User: The target is a ChsH2 rubredoxin-like zinc ribbon domain-containing protein from Nitrosotenuis, or possibly one domain of it: MRFEDELKKGSFIVGRCPKCHITVWPPSDFCTKCFEKLEYSPITQPGVLIEWSSKEGKVFGIVEFEQTVRVIGALAGSPSFNVGQKMIIQECGYENSPIFLFYPDSS

The starting design is a 93-residue minibinder: GFNNFGFSQDEAVELLLEVVNELDEEDFEEIFESMPEELKEDFKEFKKLVKEIKEDYGEEDLEAFLKLYFFSSQSNKQVVAFRFLKYFIRKNQ

The predicted pose of the binder on its target:
């Protein structure tokens, strides 16, 4: 299962080591720590906004998922953003690289 | 599709490439001094590698390095690189 194809379908998958319990992204076939075969599953919990900026009206930032995986994407769905707030993946994709759109988690 | 809804890793790398080509030594020093202590060693490594690549290699090699840096999604490297973007944007507003 290729993570690029899953992103195109709107699914953000990561590799999970059944032995070390580390999370790996981009996912490899084998654990980067102990060489065990990784299991793949989607990120389902909100991330945390680590940093953000804006340029020419486009707001973007780094969101950290599962305390270890950081990805860059656009921020929307709010007039303002604060470092530390929870964010969800509103949409994702892949063309030549991963594409993310994050919204505040308003659960 | 995806044209205007999101922000890609390639877009981030393109902006970062512009940043590292536009900033001078004085800019690097200002970023370093403003950086949290725990990030300063990663910053020194970043600056050293960018300088070596610019001196000994080419633009395509620099772009490849910056891509690798942003794909370091499980380290402080991505945050270090992002602070360069923030600085550059602030300087040029």
């Amino acid at each position: 299962m290729r993570f690029e194809d899953e992103l195109k379908k709107g699914s953000f998958i990561v590799g999970r080591c059944p032995k070390c319990h580390i999370t790996v992204w981009p996912p490899s076939d084998f654990c980067t720590k102990c060489f065990e075969k990784l299991e793949y599953s989607p990120i389902t919990q909100p991330g945390v906004l680590i940093e953000w900026s804006s340029k020419e009206g486009k707001v973007f930032g780094i969101v950290e998922f599962e305390q270890t995986v950081r990805v860059i994407g656009a921020l929307a769905g709010s007039p303002s953003f604060n470092v530390g707030q929870k964010m969800i993946i509103q949409e994702c994709g892949y063309e030549n690289s991963p594409i993310f759109l994050f919204y505040p988690d308003s659960s | 599709g995806f044209n205007n809804f999101g922000f890609s890793q390639d877009e981030a790398v393109e902006l970062l490439l512009e940043v590292v080509n536009e900033l001078d030594e004085e800019d690097f020093e200002e970023i370093f001094e403003s950086m949290p202590e725990e990030l300063k060693e990663d910053f020194k490594e970043f600056k050293k590698l960018v300088k070596e690549i610019k001196e000994d290699y080419g633009e395509e090699d620099l772009e490849a390095f910056l891509k690798l840096y942003f794909f370091s999604s499980q380290s402080n490297k991505q945050v270090v690189a992002f602070r360069f973007l923030k600085y550059f944007i602030r300087k040029n507003q």

Where do they meet?

Advisor: The site consists mostly of target strands, around T23–W25, I50–I62, T68–A74 and E91–L101. The binder reaches it with its N-terminal loop, its first, fourth and fifth helices, and the loop joining the latter two. All structures and effects here come from a prediction model, so real binding may differ.

Each trial makes a mutation in the working design, the best one so far, which is replaced only when predicted binding improves.

User: Binder V79, in the fifth helix, rests against target E51 and R70. What does V79Y do?

Advisor: Predicted binding is reduced. Tyrosine keeps target E51 and reaches I50, but loses R70. Its rigid ring may fit poorly between these charged side chains.

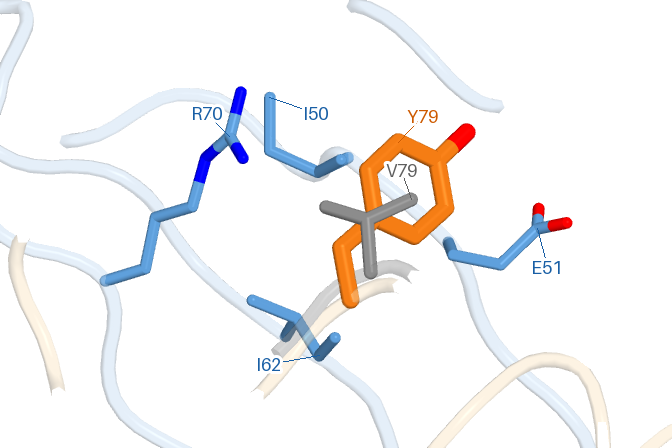
V79Y near target I50, E51, I62 and R70, with the old side chain gray, the new one orange and target residues blue. Dashes in these pictures mark polar contacts in a single prediction; only those that persist from model to model count as bonds in the text.

User: In the same helix, F82 lies across target E51, W52, S53, F60, G61 and I62. How does F82M fare?

Advisor: The predicted effect is negative. Methionine touches only target I62 and R70. It is hydrophobic too, but a flexible chain probably cannot cover the strands as a flat ring does.

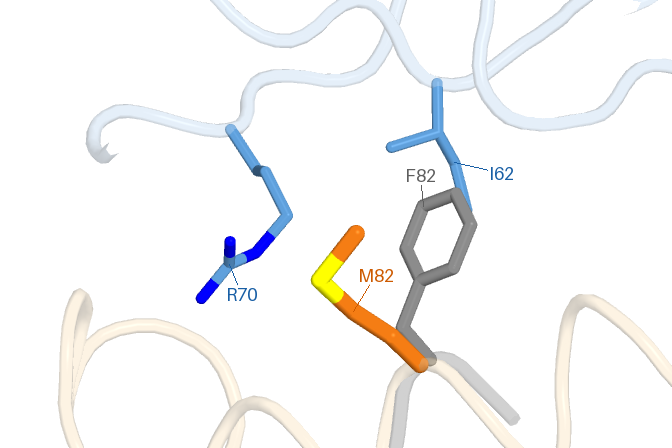
F82M with target I62 and R70, the old binder overlaid on the new pose.

User: F2, in the binder's N-terminal loop, leans on target I99. What about F2L?

Advisor: Predicted binding is essentially unchanged. Leucine makes no lasting contact with the target, which suggests that this ring contributes little in the starting design. The mutation is not kept.

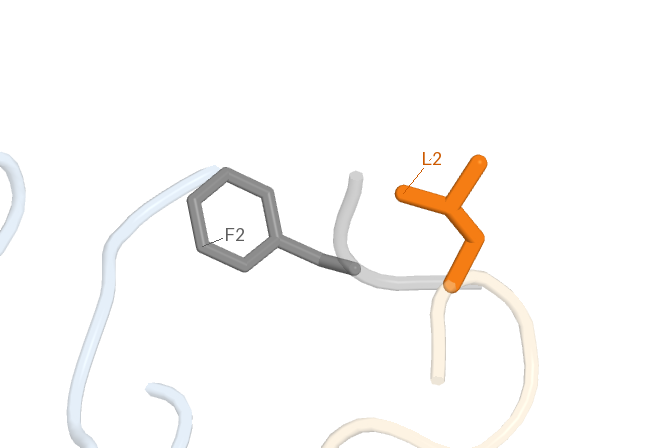
F2L, the old binder overlaid on the new pose, with no target residue close enough to draw.

User: Further along that loop, F5 contacts target E91, I99 and L101. What happens with F5N?

Advisor: The predicted effect is neutral. The small, polar asparagine only grazes target A74 and L101. Meanwhile binder F2 picks up target C92, and binder N76 hydrogen-bonds to target R70, which may offset the missing ring.

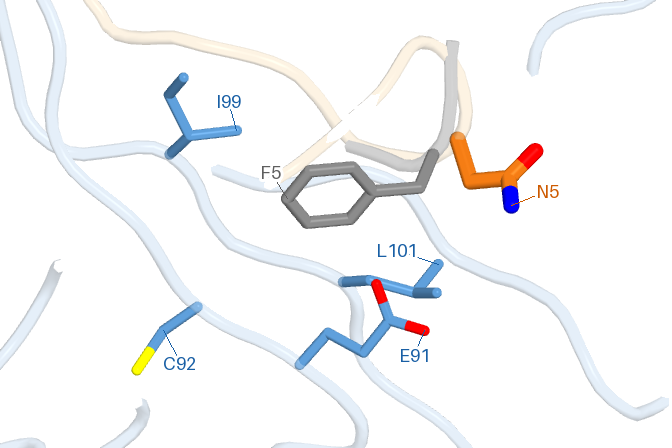
F5N beside target E91, C92, I99 and L101.

User: Binder I89, in the fifth helix, sits against target K55 and F60. And I89L?

Advisor: It leaves predicted binding about the same. Leucine meets the same target residues, so either branched hydrocarbon appears to suit the phenylalanine ring and the lysine's nonpolar stem.

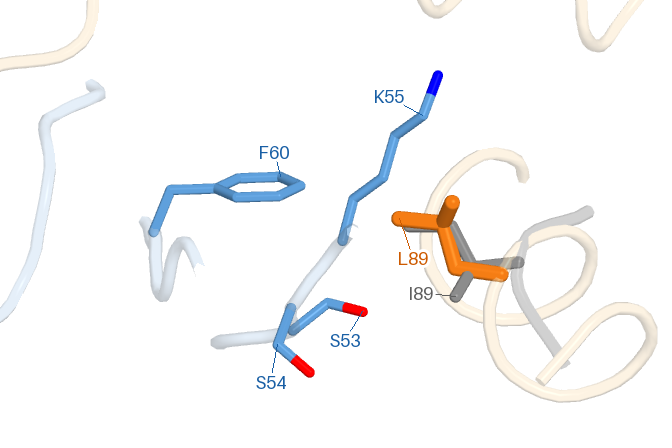
I89L with target S53, S54, K55 and F60.

User: G6, in the N-terminal loop, makes a backbone hydrogen bond to target K58. What does G6W bring?

Advisor: A reduction in predicted binding. Tryptophan lies against target E91, I99, F100 and L101, but the K58 bond disappears. Binder F5 also loses target E91 and I99, and binder F7 loses K58. The large ring seems to displace its neighbors, while glycine may allow a better loop shape.

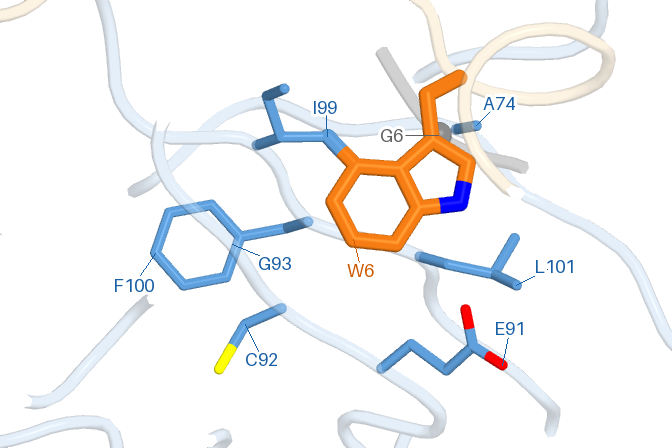
G6W among target A74, E91, I99, F100 and L101.

User: Q74 is in the loop between the fourth and fifth helices. It hydrogen-bonds to target T68 and the backbone of T23 and W25, and touches V24 and V69. What is the effect of Q74E?

Advisor: The predicted effect is negative. Glutamate has no stable contact, and neighboring binder S73 loses its hydrogen bonds to target W25 and R70. Glutamine's amide both donates and accepts hydrogen bonds, whereas a carboxylate only accepts, which likely breaks the network despite the similar shape.

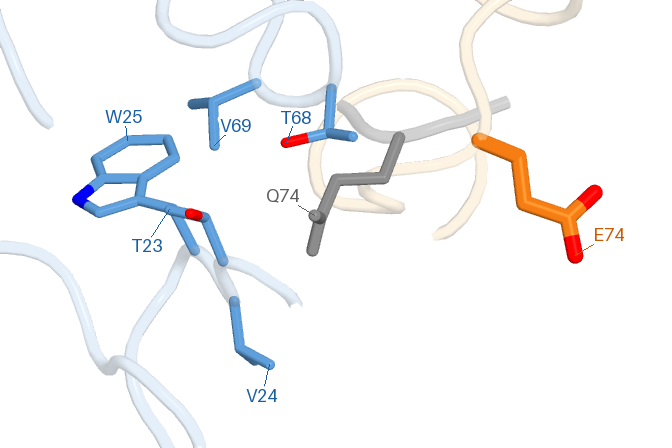
Q74E facing target T23, V24, W25, T68 and V69.

User: Next door, S73 rests on target W25, hydrogen-bonds to its backbone, and pairs backbone to backbone with target R70. How about S73D?

Advisor: Predicted binding is sharply reduced. Aspartate just brushes target W25, and binder Q74 loses its bonds to target T23, W25 and T68. A negative charge pressed against the target backbone probably unseats this whole loop.

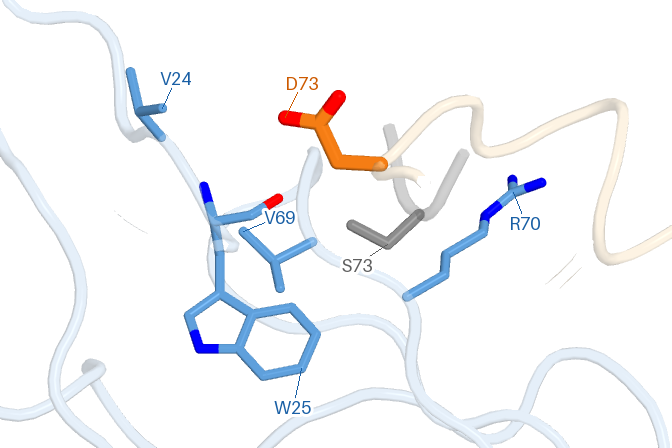
S73D near target V24, W25, V69 and R70.

User: Back at binder Q74, with its hydrogen bonds to target T23, W25 and T68, what does Q74K do?

Advisor: Here predicted binding is reduced. Lysine finds no lasting partner, and binder S73 loses its backbone pairing with target R70. Since both charges do poorly, the site appears to prefer a neutral amide that can give and receive hydrogen bonds.

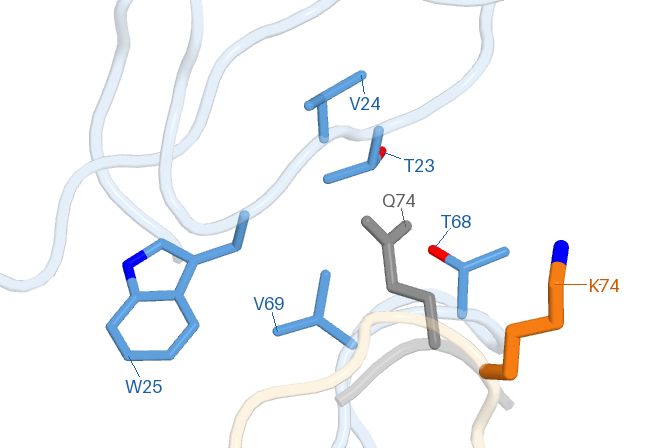
Q74K with target T23, V24, W25, T68 and V69.

User: Binder V79 still touches target E51 and R70. How does V79Q compare?

Advisor: The predicted effect is about nil. Glutamine lies against target I50 and E51 and hydrogen-bonds to E51 and R70, so it seems to fit where tyrosine does not. Losses elsewhere, including binder G6's bond to target K58, may cancel the gain. Valine stays.

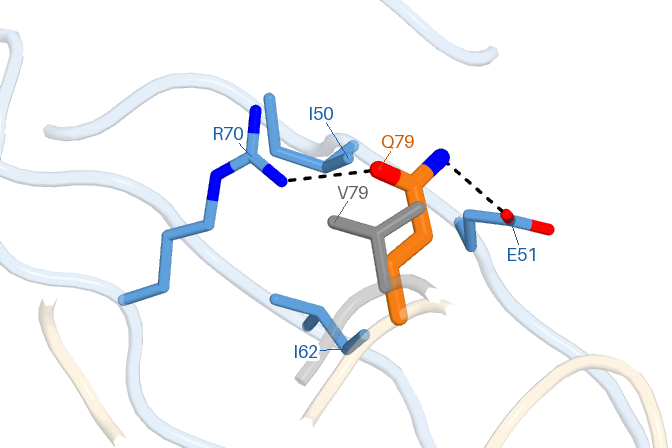
V79Q beside target I50, E51, I62 and R70.

User: What about F5L, replacing the loop ring that contacts target E91, I99 and L101?

Advisor: Predicted binding is again unchanged. Leucine only skims target A74, I99 and L101, and binder F7 loses its backbone bond to target F100. Together with asparagine, this suggests that position 5 does not need a ring.

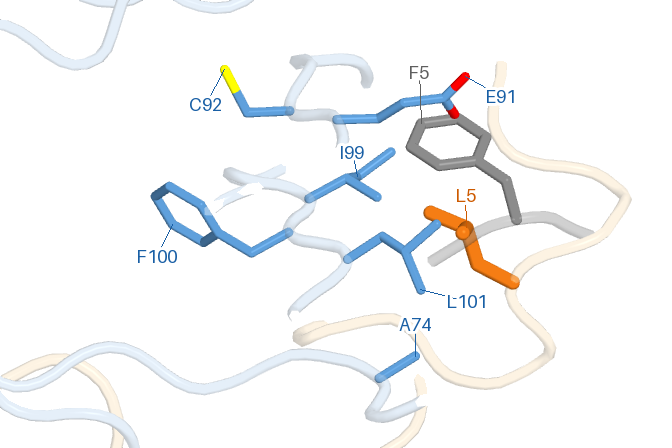
F5L near target A74, E91, I99 and L101.

User: Binder F82 covers the target strands at E51–S53 and F60–I62. What comes of F82Y?

Advisor: Its predicted effect is negative. Tyrosine retains only target I62, and binder Q74 loses target T68 and V69. The added hydroxyl probably has no room or partner here. With the methionine result, that points to a close fit for phenylalanine itself.

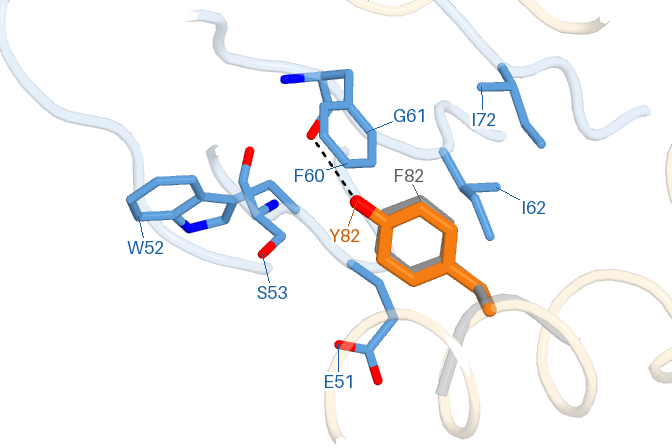
F82Y with target E51, W52, S53, F60, G61 and I62.

User: And S73T, at the loop serine that bonds to the backbone of target W25 and R70?

Advisor: No real change is predicted. Threonine preserves both bonds and still rests on W25. A small, neutral hydroxyl side chain seems to be what fits, with room for an extra methyl. The starting sequence remains the working design.

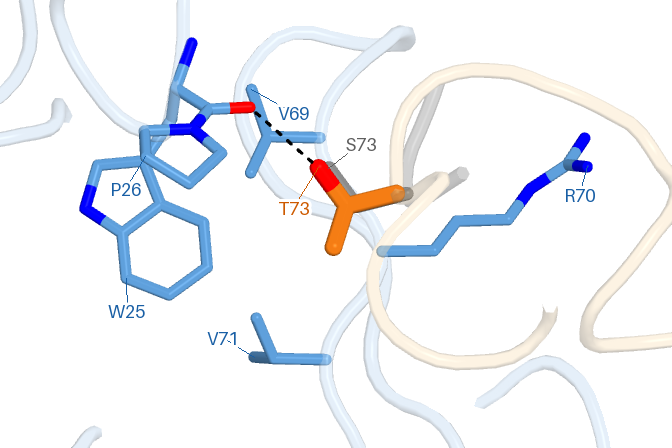
S73T next to target W25, P26, V69, R70 and V71.

User: Q9, in the first helix, hydrogen-bonds to the backbone of target I72. Its own backbone bonds to target S97 and P98, and it lies against P98. What does Q9S do?

Advisor: Predicted binding is greatly improved, and Q9S enters the working design. Serine itself only grazes target I72, S97 and P98. Around it, binder D10 trades its backbone bond to target S97 for a side-chain one, and binder F71 gains contact with S97. Binder S73 shifts a hydrogen bond from target W25 to the R70 backbone. The smaller residue may let the binder settle differently, though the contacts do not fully explain so large a gain.

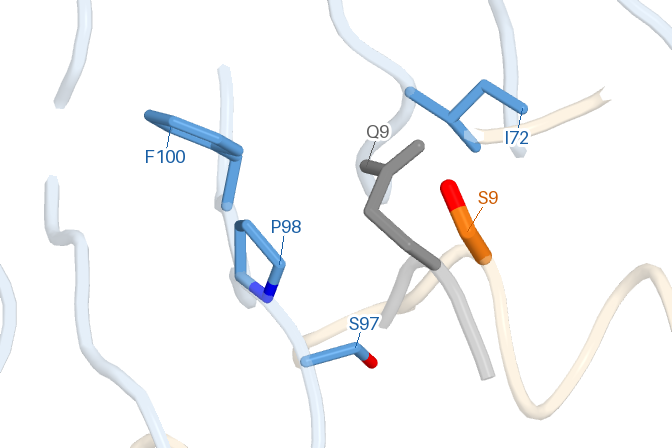
Q9S with target I72, S97, P98 and F100.

User: In this working design, binder I89 touches target K55. How does I89D turn out?

Advisor: The predicted effect is strongly negative. Aspartate contacts and hydrogen-bonds to target S54 instead of pairing with K55. Farther away, binder F71 loses target S97 and binder S73 loses target W25. Given that leucine is tolerated earlier, this spot probably needs a hydrophobic side chain, despite the nearby positive charge.

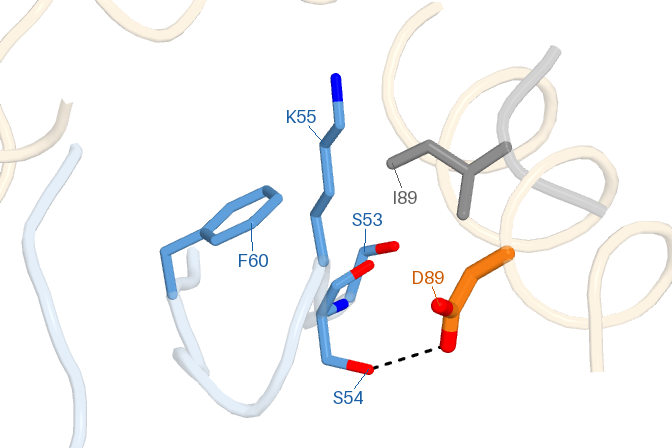
I89D beside target S53, S54, K55 and F60.

User: Binder F2 still leans on target I99. What does F2L do alongside Q9S?

Advisor: This time predicted binding is reduced. Leucine makes only glancing contact with target E91, E95 and I99. Binder S8 loses I99, and binder D10 loses its bond to target S97. The ring may help steady the arrangement that comes with Q9S, so a mutation that is neutral in one design can be costly in another.

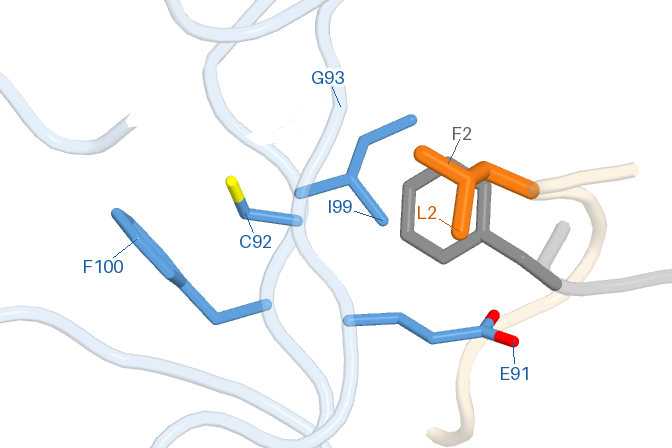
F2L near target E91, C92, G93, I99 and F100.

User: V50, in the binder's third helix, has no regular contact with the target. What about V50A?

Advisor: The mutation reduces predicted binding. Alanine does not reach the target either, yet binder F7 loses target I72, G73 and A74. The effect is presumably indirect: valine may support the helix packing that positions the binding surface.

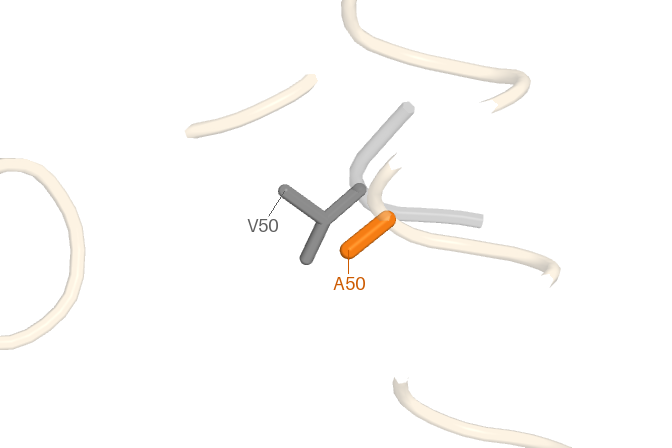
V50A, with no target residue near enough to be shown.

User: Binder F70, in the fourth helix, rests on target I72. What is expected for F70I?

Advisor: Predicted binding is more or less unchanged. Isoleucine keeps the I72 contact, suggesting that a nonpolar side chain suffices without being aromatic. Phenylalanine stays in the working design.

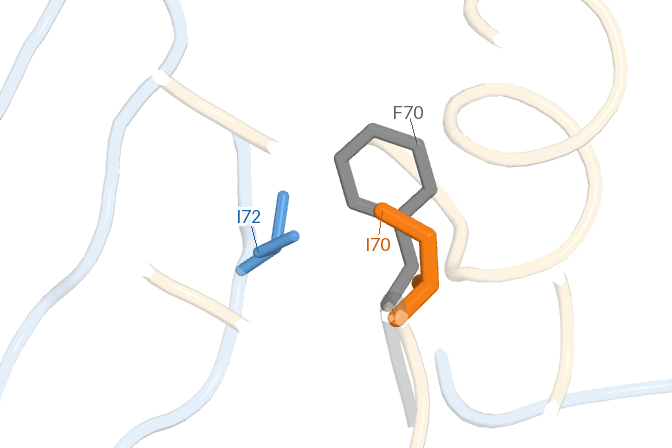
F70I with target I72.

User: Its neighbor, binder F71, touches target S97. How does F71M fare?

Advisor: The predicted effect is positive, and F71M is carried forward. Methionine keeps the S97 contact, binder K67 gains a hydrogen bond to the backbone of target N96, and binder I89 regains target F60. A slimmer, flexible side chain may let the helix sit more comfortably against this target loop.

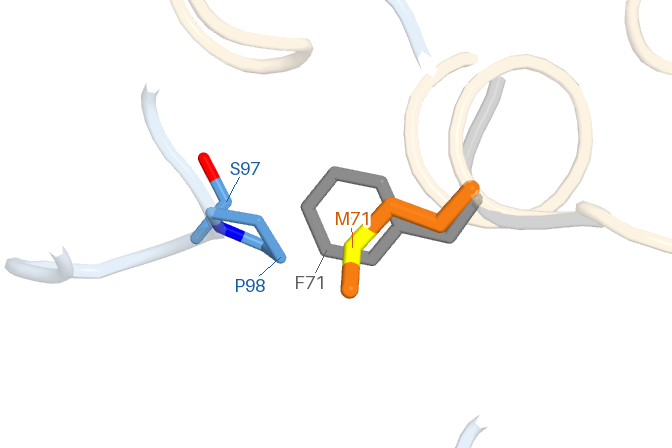
F71M beside target S97 and P98.

User: Which design is best overall?

Advisor: The one carrying Q9S and F71M. Its predicted binding is greatly improved over the start, and its interface is modelled with confidence. Its sequence is: GFNNFGFSSDEAVELLLEVVNELDEEDFEEIFESMPEELKEDFKEFKKLVKEIKEDYGEEDLEAFLKLYFMSSQSNKQVVAFRFLKYFIRKNQ

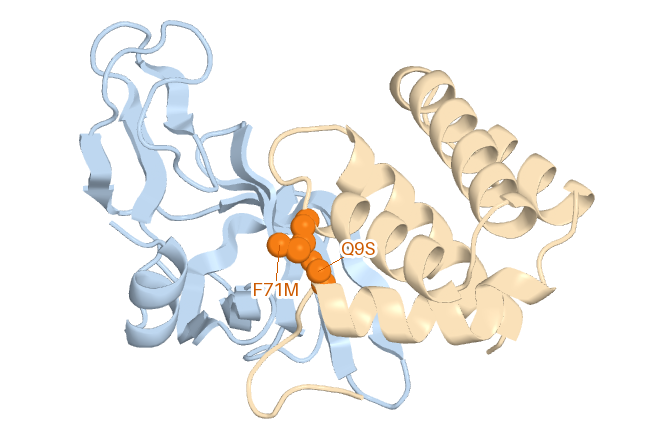
The final complex, with the target pale blue, the binder pale orange and the side chains that differ from the start as orange spheres.

User: So what does this target want from a binder?

Advisor: The predictions favor phenylalanine at binder position 82, spread over target E51–S53 and F60–I62, and a branched hydrophobic residue at 89, against target K55 and F60. In the loop before that helix, they favor serine or threonine at 73 and glutamine at 74, hydrogen-bonding to the target around T23–W25 and T68–R70.

Near the target's N96–P98 segment, serine is preferred to glutamine at binder position 9, and methionine to phenylalanine at 71. With serine at 9, F2 is worth keeping, as is V50 away from the interface. Binder F7 also lies across target K58, F60 and I72–A74, while binder R83 and K86 form salt bridges with target E51, although no trial mutates them.

There is more freedom at position 5, at 70 for isoleucine and at 79 for glutamine. The predictions argue against aspartate at 73 or 89, either charge at 74, tryptophan at 6, tyrosine at 79, and tyrosine or methionine at 82.